How does a nanobody grip a surface where long, positively charged side chains lie among hydrophobic patches and exposed backbone? This site on an ASCH domain-containing protein from Nostocales presents all three. Every structure and outcome below is a computed prediction, not an experimental measurement.

Target sequence: MKALSVRQPWAWAIIYALKDIENRGWPIHYRGDILIHAAKTCTKKEYQVAREFCQGMGIVIPDLISLRRGQVIGIVTIVDCKFSQVASGWGLPGQYHWKLENPREITPIPYIGRLGIFEVPDDLVMEVAA

Starting nanobody: ELQLVESGGGLVQAGGSLTVSCAASGSGYDIDIMGWSRQAPGKERELVAEISRDGDTNYADTVKGRFTISRDNAKNTLYLQMNSLKPEDTAMYYCAADAADWTGYIQDDYWGQGTQVTVSG

The two are predicted to dock like this:
Amino acid sequence: MKALSVRQPWAWAIIYALKDIENRGWPIHYRGDILIHAAKTCTKKEYQVAREFCQGMGIVIPDLISLRRGQVIGIVTIVDCKFSQVASGWGLPGQYHWKLENPREITPIPYIGRLGIFEVPDDLVMEVAA
Amino acid sequence: ELQLVESGGGLVQAGGSLTVSCAASGSGYDIDIMGWSRQAPGKERELVAEISRDGDTNYADTVKGRFTISRDNAKNTLYLQMNSLKPEDTAMYYCAADAADWTGYIQDDYWGQGTQVTVSG
Repeated sequence: MKALSVRQPWAWAIIYALKDIENRGWPIHYRGDILIHAAKTCTKKEYQVAREFCQGMGIVIPDLISLRRGQVIGIVTIVDCKFSQVASGWGLPGQYHWKLENPREITPIPYIGRLGIFEVPDDLVMEVAA
Repeated sequence: ELQLVESGGGLVQAGGSLTVSCAASGSGYDIDIMGWSRQAPGKERELVAEISRDGDTNYADTVKGRFTISRDNAKNTLYLQMNSLKPEDTAMYYCAADAADWTGYIQDDYWGQGTQVTVSG
């Protein structure tokens, strides 16, 4: 199953806070489900900046120590990708906006992040029942 | 902007060895994963090896036991030691890094321009 490594707390926001745009400097042509891997690295400064961003959207994020890192944490569906010069909700200007839908939890999988889009064995993936 | 510059490519005889390196430069970036990919003429780019900040490695099956990836975090430099080279290893070798700016808002994959490795034999 395809996976993408995303820095915290943005990985949390995709799965739990309806973050529906991932910002990247390159277009994705794949459409379908992708695993969200929460990157191992998250600095206190990154966390503080993201906390302020989310607060401006009315979202309270978990404490830094509570965030899962170095793990696959959820599934989301890539439904569109377009370049935008204009900020829009979760979208930053001058970025490709990967449009995300249908976020859902999985049983977390400790996993070493990989470059780009990488593969995680399907038999490791267990969705959390609704 | 984070810049990646490869060096050390060249012509080598089959069975020979070569080291390629990649220097990363640019202030305000936090580099997590680095790696090497390669592209032979008329083929798609393929992953060769990657290494995390903590030294965890992953290799393509075609290079296991012959290639060794390493990194120097203090110098932001990536290395690939290639031993027992085969004509099939002939490709342009690209350095890549997964990095974010100091805010974490901009996370992306950065690529070098590549260094050519040619194995004659």

Residues are numbered sequentially along each chain, not by an antibody scheme. Each mutant is built from and compared with the reference, the best design so far.

## Mutant 1

Q: What does R53S/N58K/D109Y do to the starting design?

A: It ranks far lower. In CDR3, Tyr109 gains packing against target Trp26, Leu115 and Gly116. In CDR2, however, Ser53 loses the hydrogen bond to target Thr41, and Lys58 puts a positive charge beside target Arg114. Repulsion may outweigh the added packing.

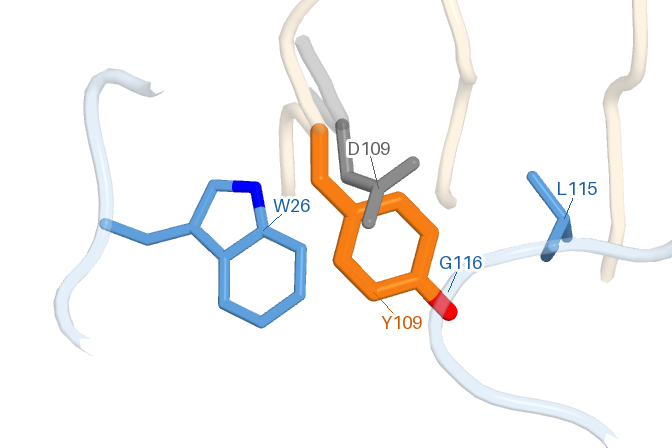
D109Y beside target Trp26, Leu115 and Gly116, with the old side chain gray, the new one orange and target residues blue. In every panel, a dashed line is a polar contact in that particular model; the text goes by what most predictions agree on, which may be fewer bonds.

## Mutant 2

Q: How does D30L/I106F/D108Y compare?

A: It is a much poorer predicted binder, with no reliable docked structure. The replacements remove Asp30's salt bridge to target Arg7 and the aspartate that hydrogen-bonds to target Gly25 and Trp26, while enlarging the side chain against target Leu92. Any of these could contribute.

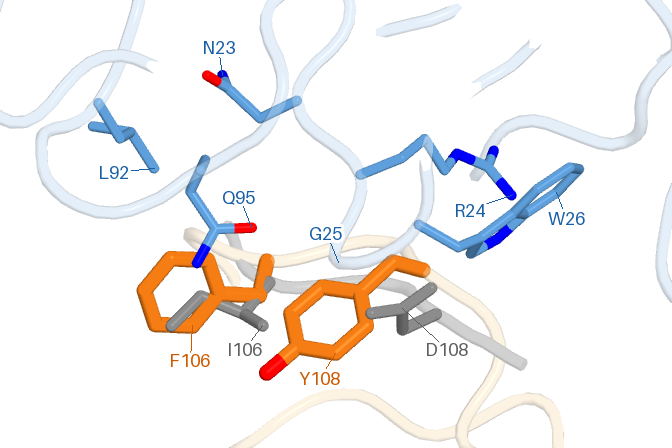
D108Y and I106F with target Gly25, Trp26, Leu92 and Gln95.

## Mutant 3

Q: What follows from W102P/G104W in CDR3?

A: Predicted affinity increases, and this becomes the reference. Pro102 gives up tryptophan's packing against target Lys45 and Val49, and Trp104 only grazes Val49. Binder Tyr105 shifts onto that helix, meeting target Lys45 and Glu46. Proline restricts the backbone, so a reshaped loop may explain the gain.

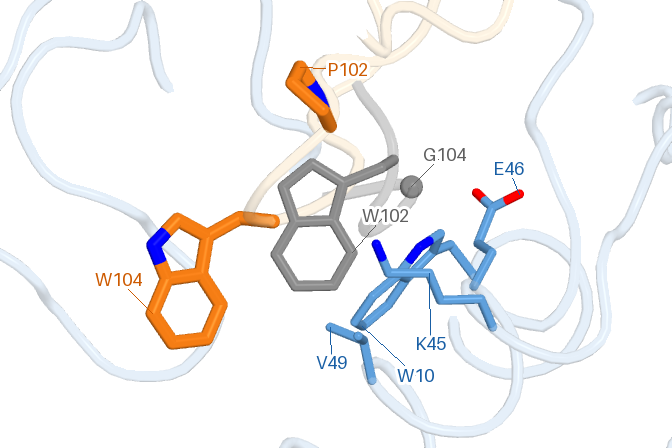
W102P/G104W with target Trp10, Lys45, Glu46 and Val49.

## Mutant 4

Q: Where does I33Q/Y105H rank?

A: Lower than the reference. In CDR1, Ile33 rests against target Gly113, Arg114 and Leu115, whereas polar Gln33 keeps only Leu115. His105 retains tyrosine's helix partners but has a smaller ring. Both replacements plausibly bury less nonpolar surface.

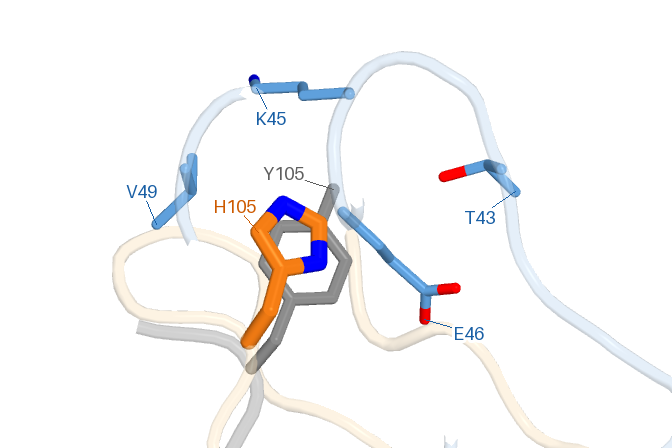
Y105H with target Thr43, Lys45, Glu46 and Val49.

## Mutant 5

Q: How does the calculation treat E50F/D56G/Y105R?

A: It is disfavored. In CDR2, Phe50 still touches target Arg114 but cannot reproduce glutamate's salt bridge there or its hydrogen bond to the Leu115 backbone. Gly56 lets go of target Ile112, and Arg105 brings a charge to hydrophobic target Val49, Phe53 and Leu92, probably a poor match.

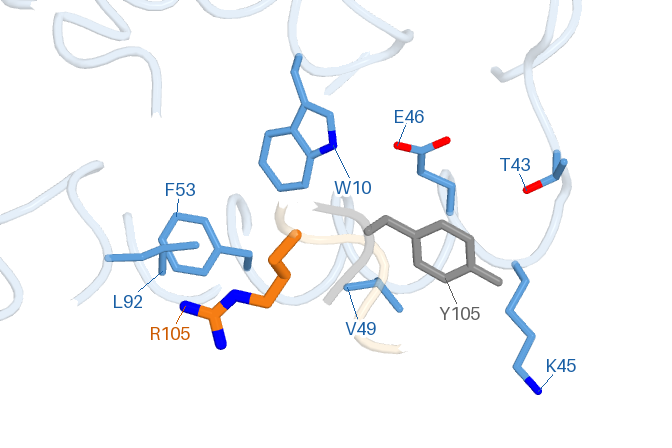
Y105R with target Lys45, Glu46, Val49, Phe53 and Leu92.

## Mutant 6

Q: What is the effect of D32E/N58Y/I106S?

A: Predicted affinity is about unchanged, so the reference stays. The longer Glu32 reaches target Arg7 for a salt bridge. Meanwhile, Tyr58 loses the hydrogen bond to target Arg114, and small Ser106 only brushes target Leu92 and Gln95. Gains and losses may cancel.

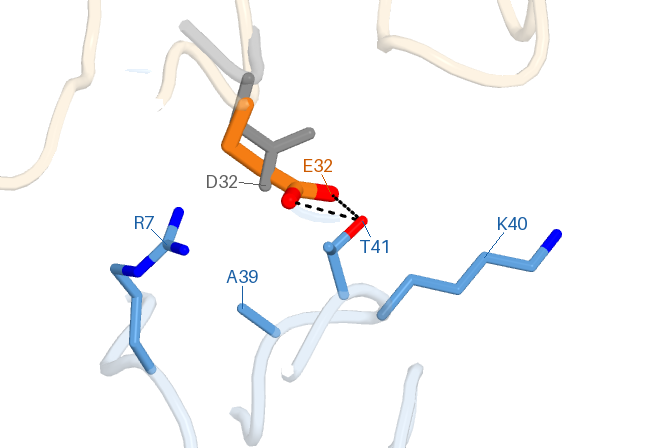
D32E with target Arg7, Ala39, Lys40 and Thr41.

## Mutant 7

Q: How does A100G/Q107R/D108N, all in CDR3, fare?

A: It scores far below the reference. Gln107 hydrogen-bonds to target Arg24 and the backbone of Ser5 and Arg7; Arg107 forfeits these bonds and brings like charge near Arg7. Gly100 loses contact with target Arg7, and Asn108 loses the bond to target Gly25. Dismantling this polar network is the likely cost.

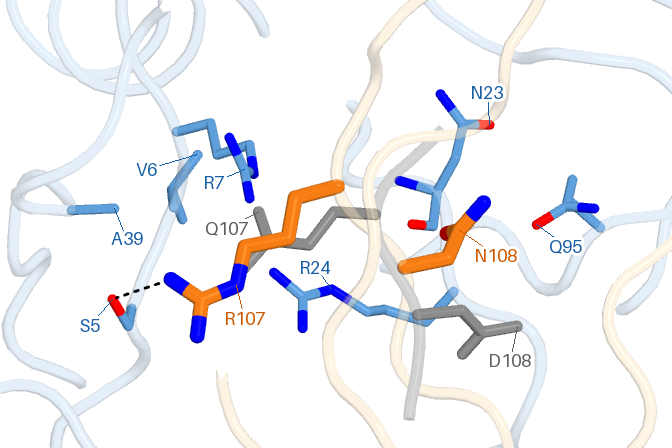
Q107R and D108N with target Ser5, Val6, Arg7 and Arg24.

## Mutant 8

Q: What does D109L do alone?

A: It gives a better predicted binder and is carried forward. Asp109's hydrogen bond to target Trp26 gives way to leucine packing against target Leu115. This single replacement earns the credit, suggesting that the patch prefers a nonpolar partner.

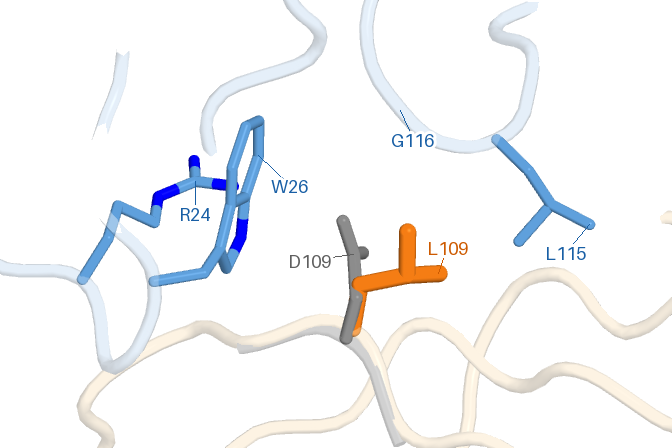
D109L with target Arg24, Trp26, Leu115 and Gly116.

## Mutant 9

Q: Where does D32N/G35Y/N58W land?

A: It ranks far lower, and its modelled placement is too uncertain to interpret. In the reference, Asp32 hydrogen-bonds to target Thr41, while Gly35 and Asn58 lightly touch target Leu115 and Arg114. Two bulky aromatics might crowd that loop, but no contacts confirm this.

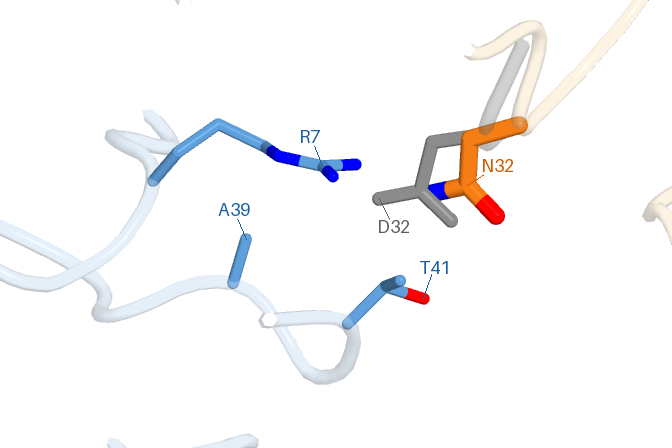
D32N with target Arg7, Ala39 and Thr41.

## Mutant 10

Q: What happens with I33H/E50F/Y105K?

A: Predicted affinity decreases. His33 gains a hydrogen bond to the backbone of target Gly113 but leaves Arg114. Phe50 again sacrifices the bond to target Leu115, and Lys105 lies against hydrophobic target Val49, Phe53 and Leu92. The resemblance to mutant 5 implicates these last two replacements without separating them.

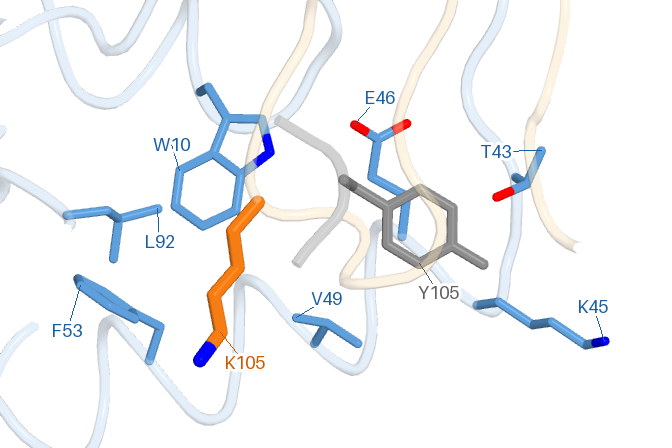
Y105K with target Lys45, Glu46, Val49, Phe53 and Leu92.

## Mutant 11

Q: How does R53S/D101G/W104G compare?

A: It scores above the reference and takes its place. None of the three positions makes firm contact before or after, so their contacts explain little. Elsewhere, binder Asp30 gains a backbone hydrogen bond to target Arg7, and Ala100 meets target Glu46. The flexible glycines may let CDR3 settle differently.

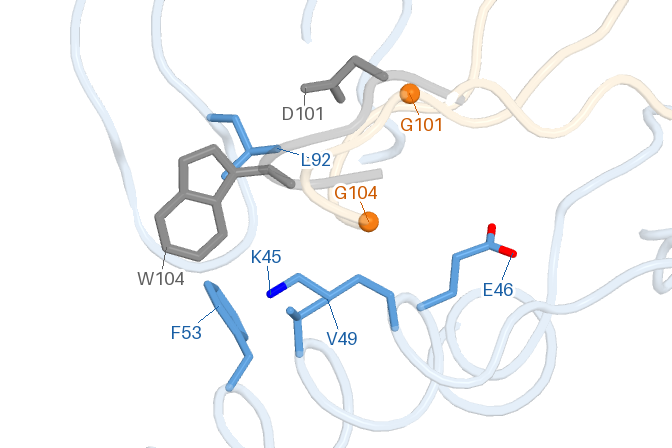
W104G and D101G with target Lys45, Glu46, Val49, Phe53 and Leu92.

## Mutant 12

Q: What does the calculation make of I33L/N58R/L109G?

A: It is strongly disfavored. All three replacements face one target loop: Leu33 loses target Gly113, Gly109 abandons target Leu115, and Arg58 exchanges a hydrogen bond to target Arg114 for a like-charge encounter. Thinner packing and repulsion probably add up.

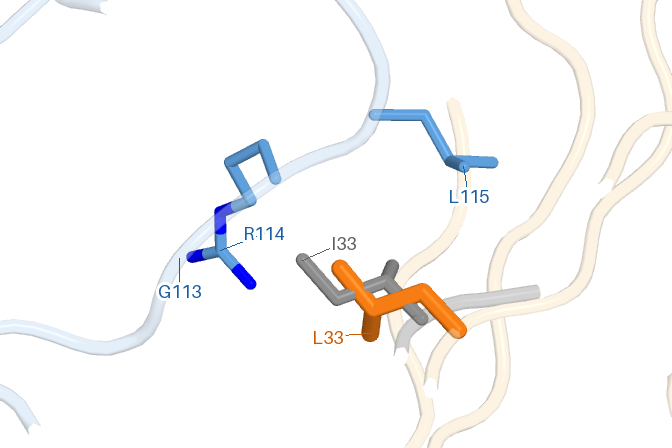
I33L with target Gly113, Arg114 and Leu115.

## Mutant 13

Q: How does the single replacement D32W fare?

A: The mutant is a poorer predicted binder. Asp32 lies against target Thr41, while tryptophan also reaches target Ser5, Ala39, Lys40 and Gly113. Yet binder Asp30 loses its backbone bond to target Arg7. The ring may displace CDR1, and it removes a negative charge from a basic neighborhood.

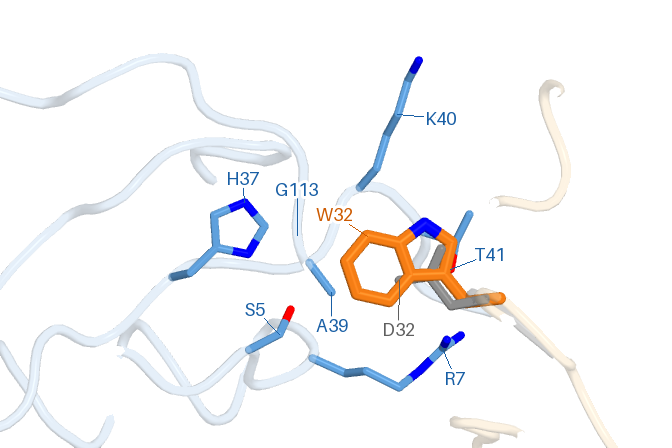
D32W with target Ser5, Arg7, Ala39, Lys40, Thr41 and Gly113.

## Mutant 14

Q: What comes of D30R/D32G/S52A?

A: It ranks lower. Arg30 turns a salt bridge with target Arg7 into likely repulsion and loses the hydrogen bond to target Thr41. Gly32 also leaves Thr41, and Ala52 gives up a faint contact with target Ile112. Charge reversal is a plausible cause, though it is not isolated.

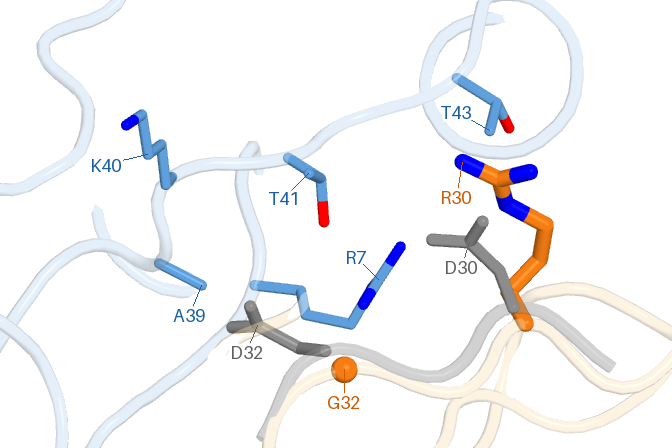
D30R and D32G with target Arg7, Thr41 and Thr43.

## Mutant 15

Q: Where does I33R/N58Y/T103S stand?

A: Roughly level with the reference, which is retained. Arg33 preserves isoleucine's three packing partners and adds a hydrogen bond to the backbone of target Gly113. This may offset Tyr58's lost bond to target Arg114. Ser103, like threonine, only skims target Lys45 and Val49.

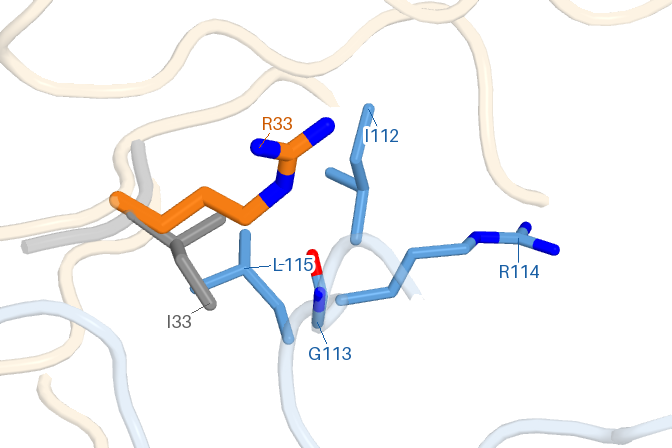
I33R with target Ile112, Gly113, Arg114 and Leu115.

## Mutant 16

Q: What is the result of D54W/N58K/Q107M?

A: Predicted affinity decreases sharply. Trp54 hydrogen-bonds to target Thr41 but surrenders the salt bridge to target Lys40. Lys58 again sets positive charge beside target Arg114, and Met107 lacks the amide behind glutamine's hydrogen bonds. Each could contribute.

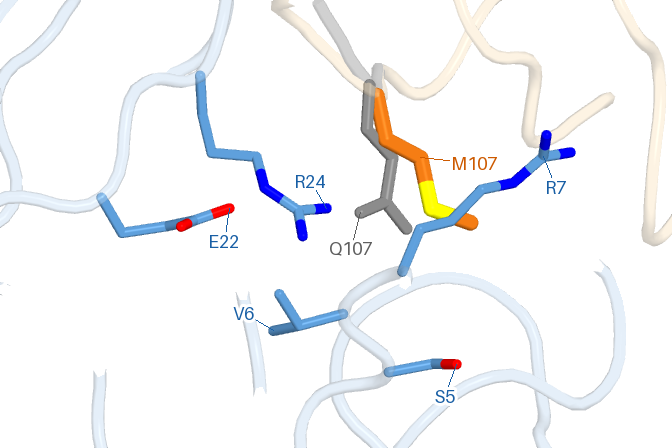
Q107M with target Ser5, Val6, Arg7, Glu22 and Arg24.

## What this target wants

Mutant 11 is the best design overall, ranking far above the start with a confidently modelled interface. It carries R53S/D101G/W102P/D109L, with position 104 back to glycine.

Final sequence: ELQLVESGGGLVQAGGSLTVSCAASGSGYDIDIMGWSRQAPGKERELVAEISSDGDTNYADTVKGRFTISRDNAKNTLYLQMNSLKPEDTAMYYCAADAAGPTGYIQDLYWGQGTQVTVSG

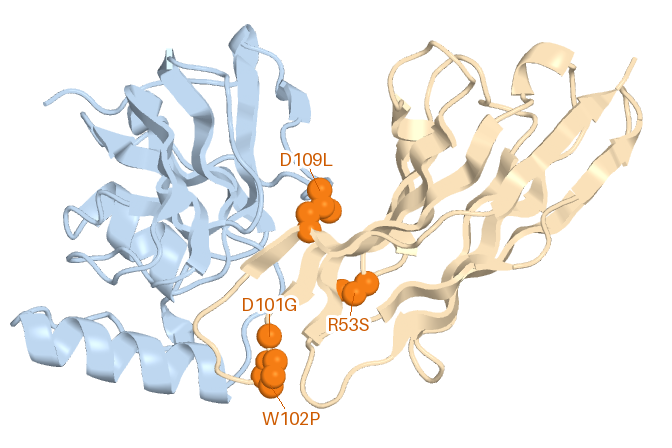
The final complex, with the target pale blue, the binder pale orange and side chains that differ from the start as orange spheres.

The predictions favor acidic or neutral polar partners for the target's basic residues: binder Asp30 at target Arg7, Asp54 at target Lys40, and Glu50 and Asn58 at target Arg114. They also favor keeping binder Gln107 and Asp108, which hydrogen-bond to the target backbone.

For packing, they favor binder Ile33 and Leu109 against target Leu115, although arginine appears tolerable at position 33, and binder Tyr105 against target Trp10 and Val49. The preferred CDR3 has compact residues at positions 101 to 104.

Disfavored designs carry positive charge at binder position 30, 58, 105 or 107, phenylalanine at 50, or tryptophan at 32. Only D109L and D32W are tested alone, so the other preferences are inferred from combinations. Those two together suggest that the kind of contact matters more than how much surface a side chain touches.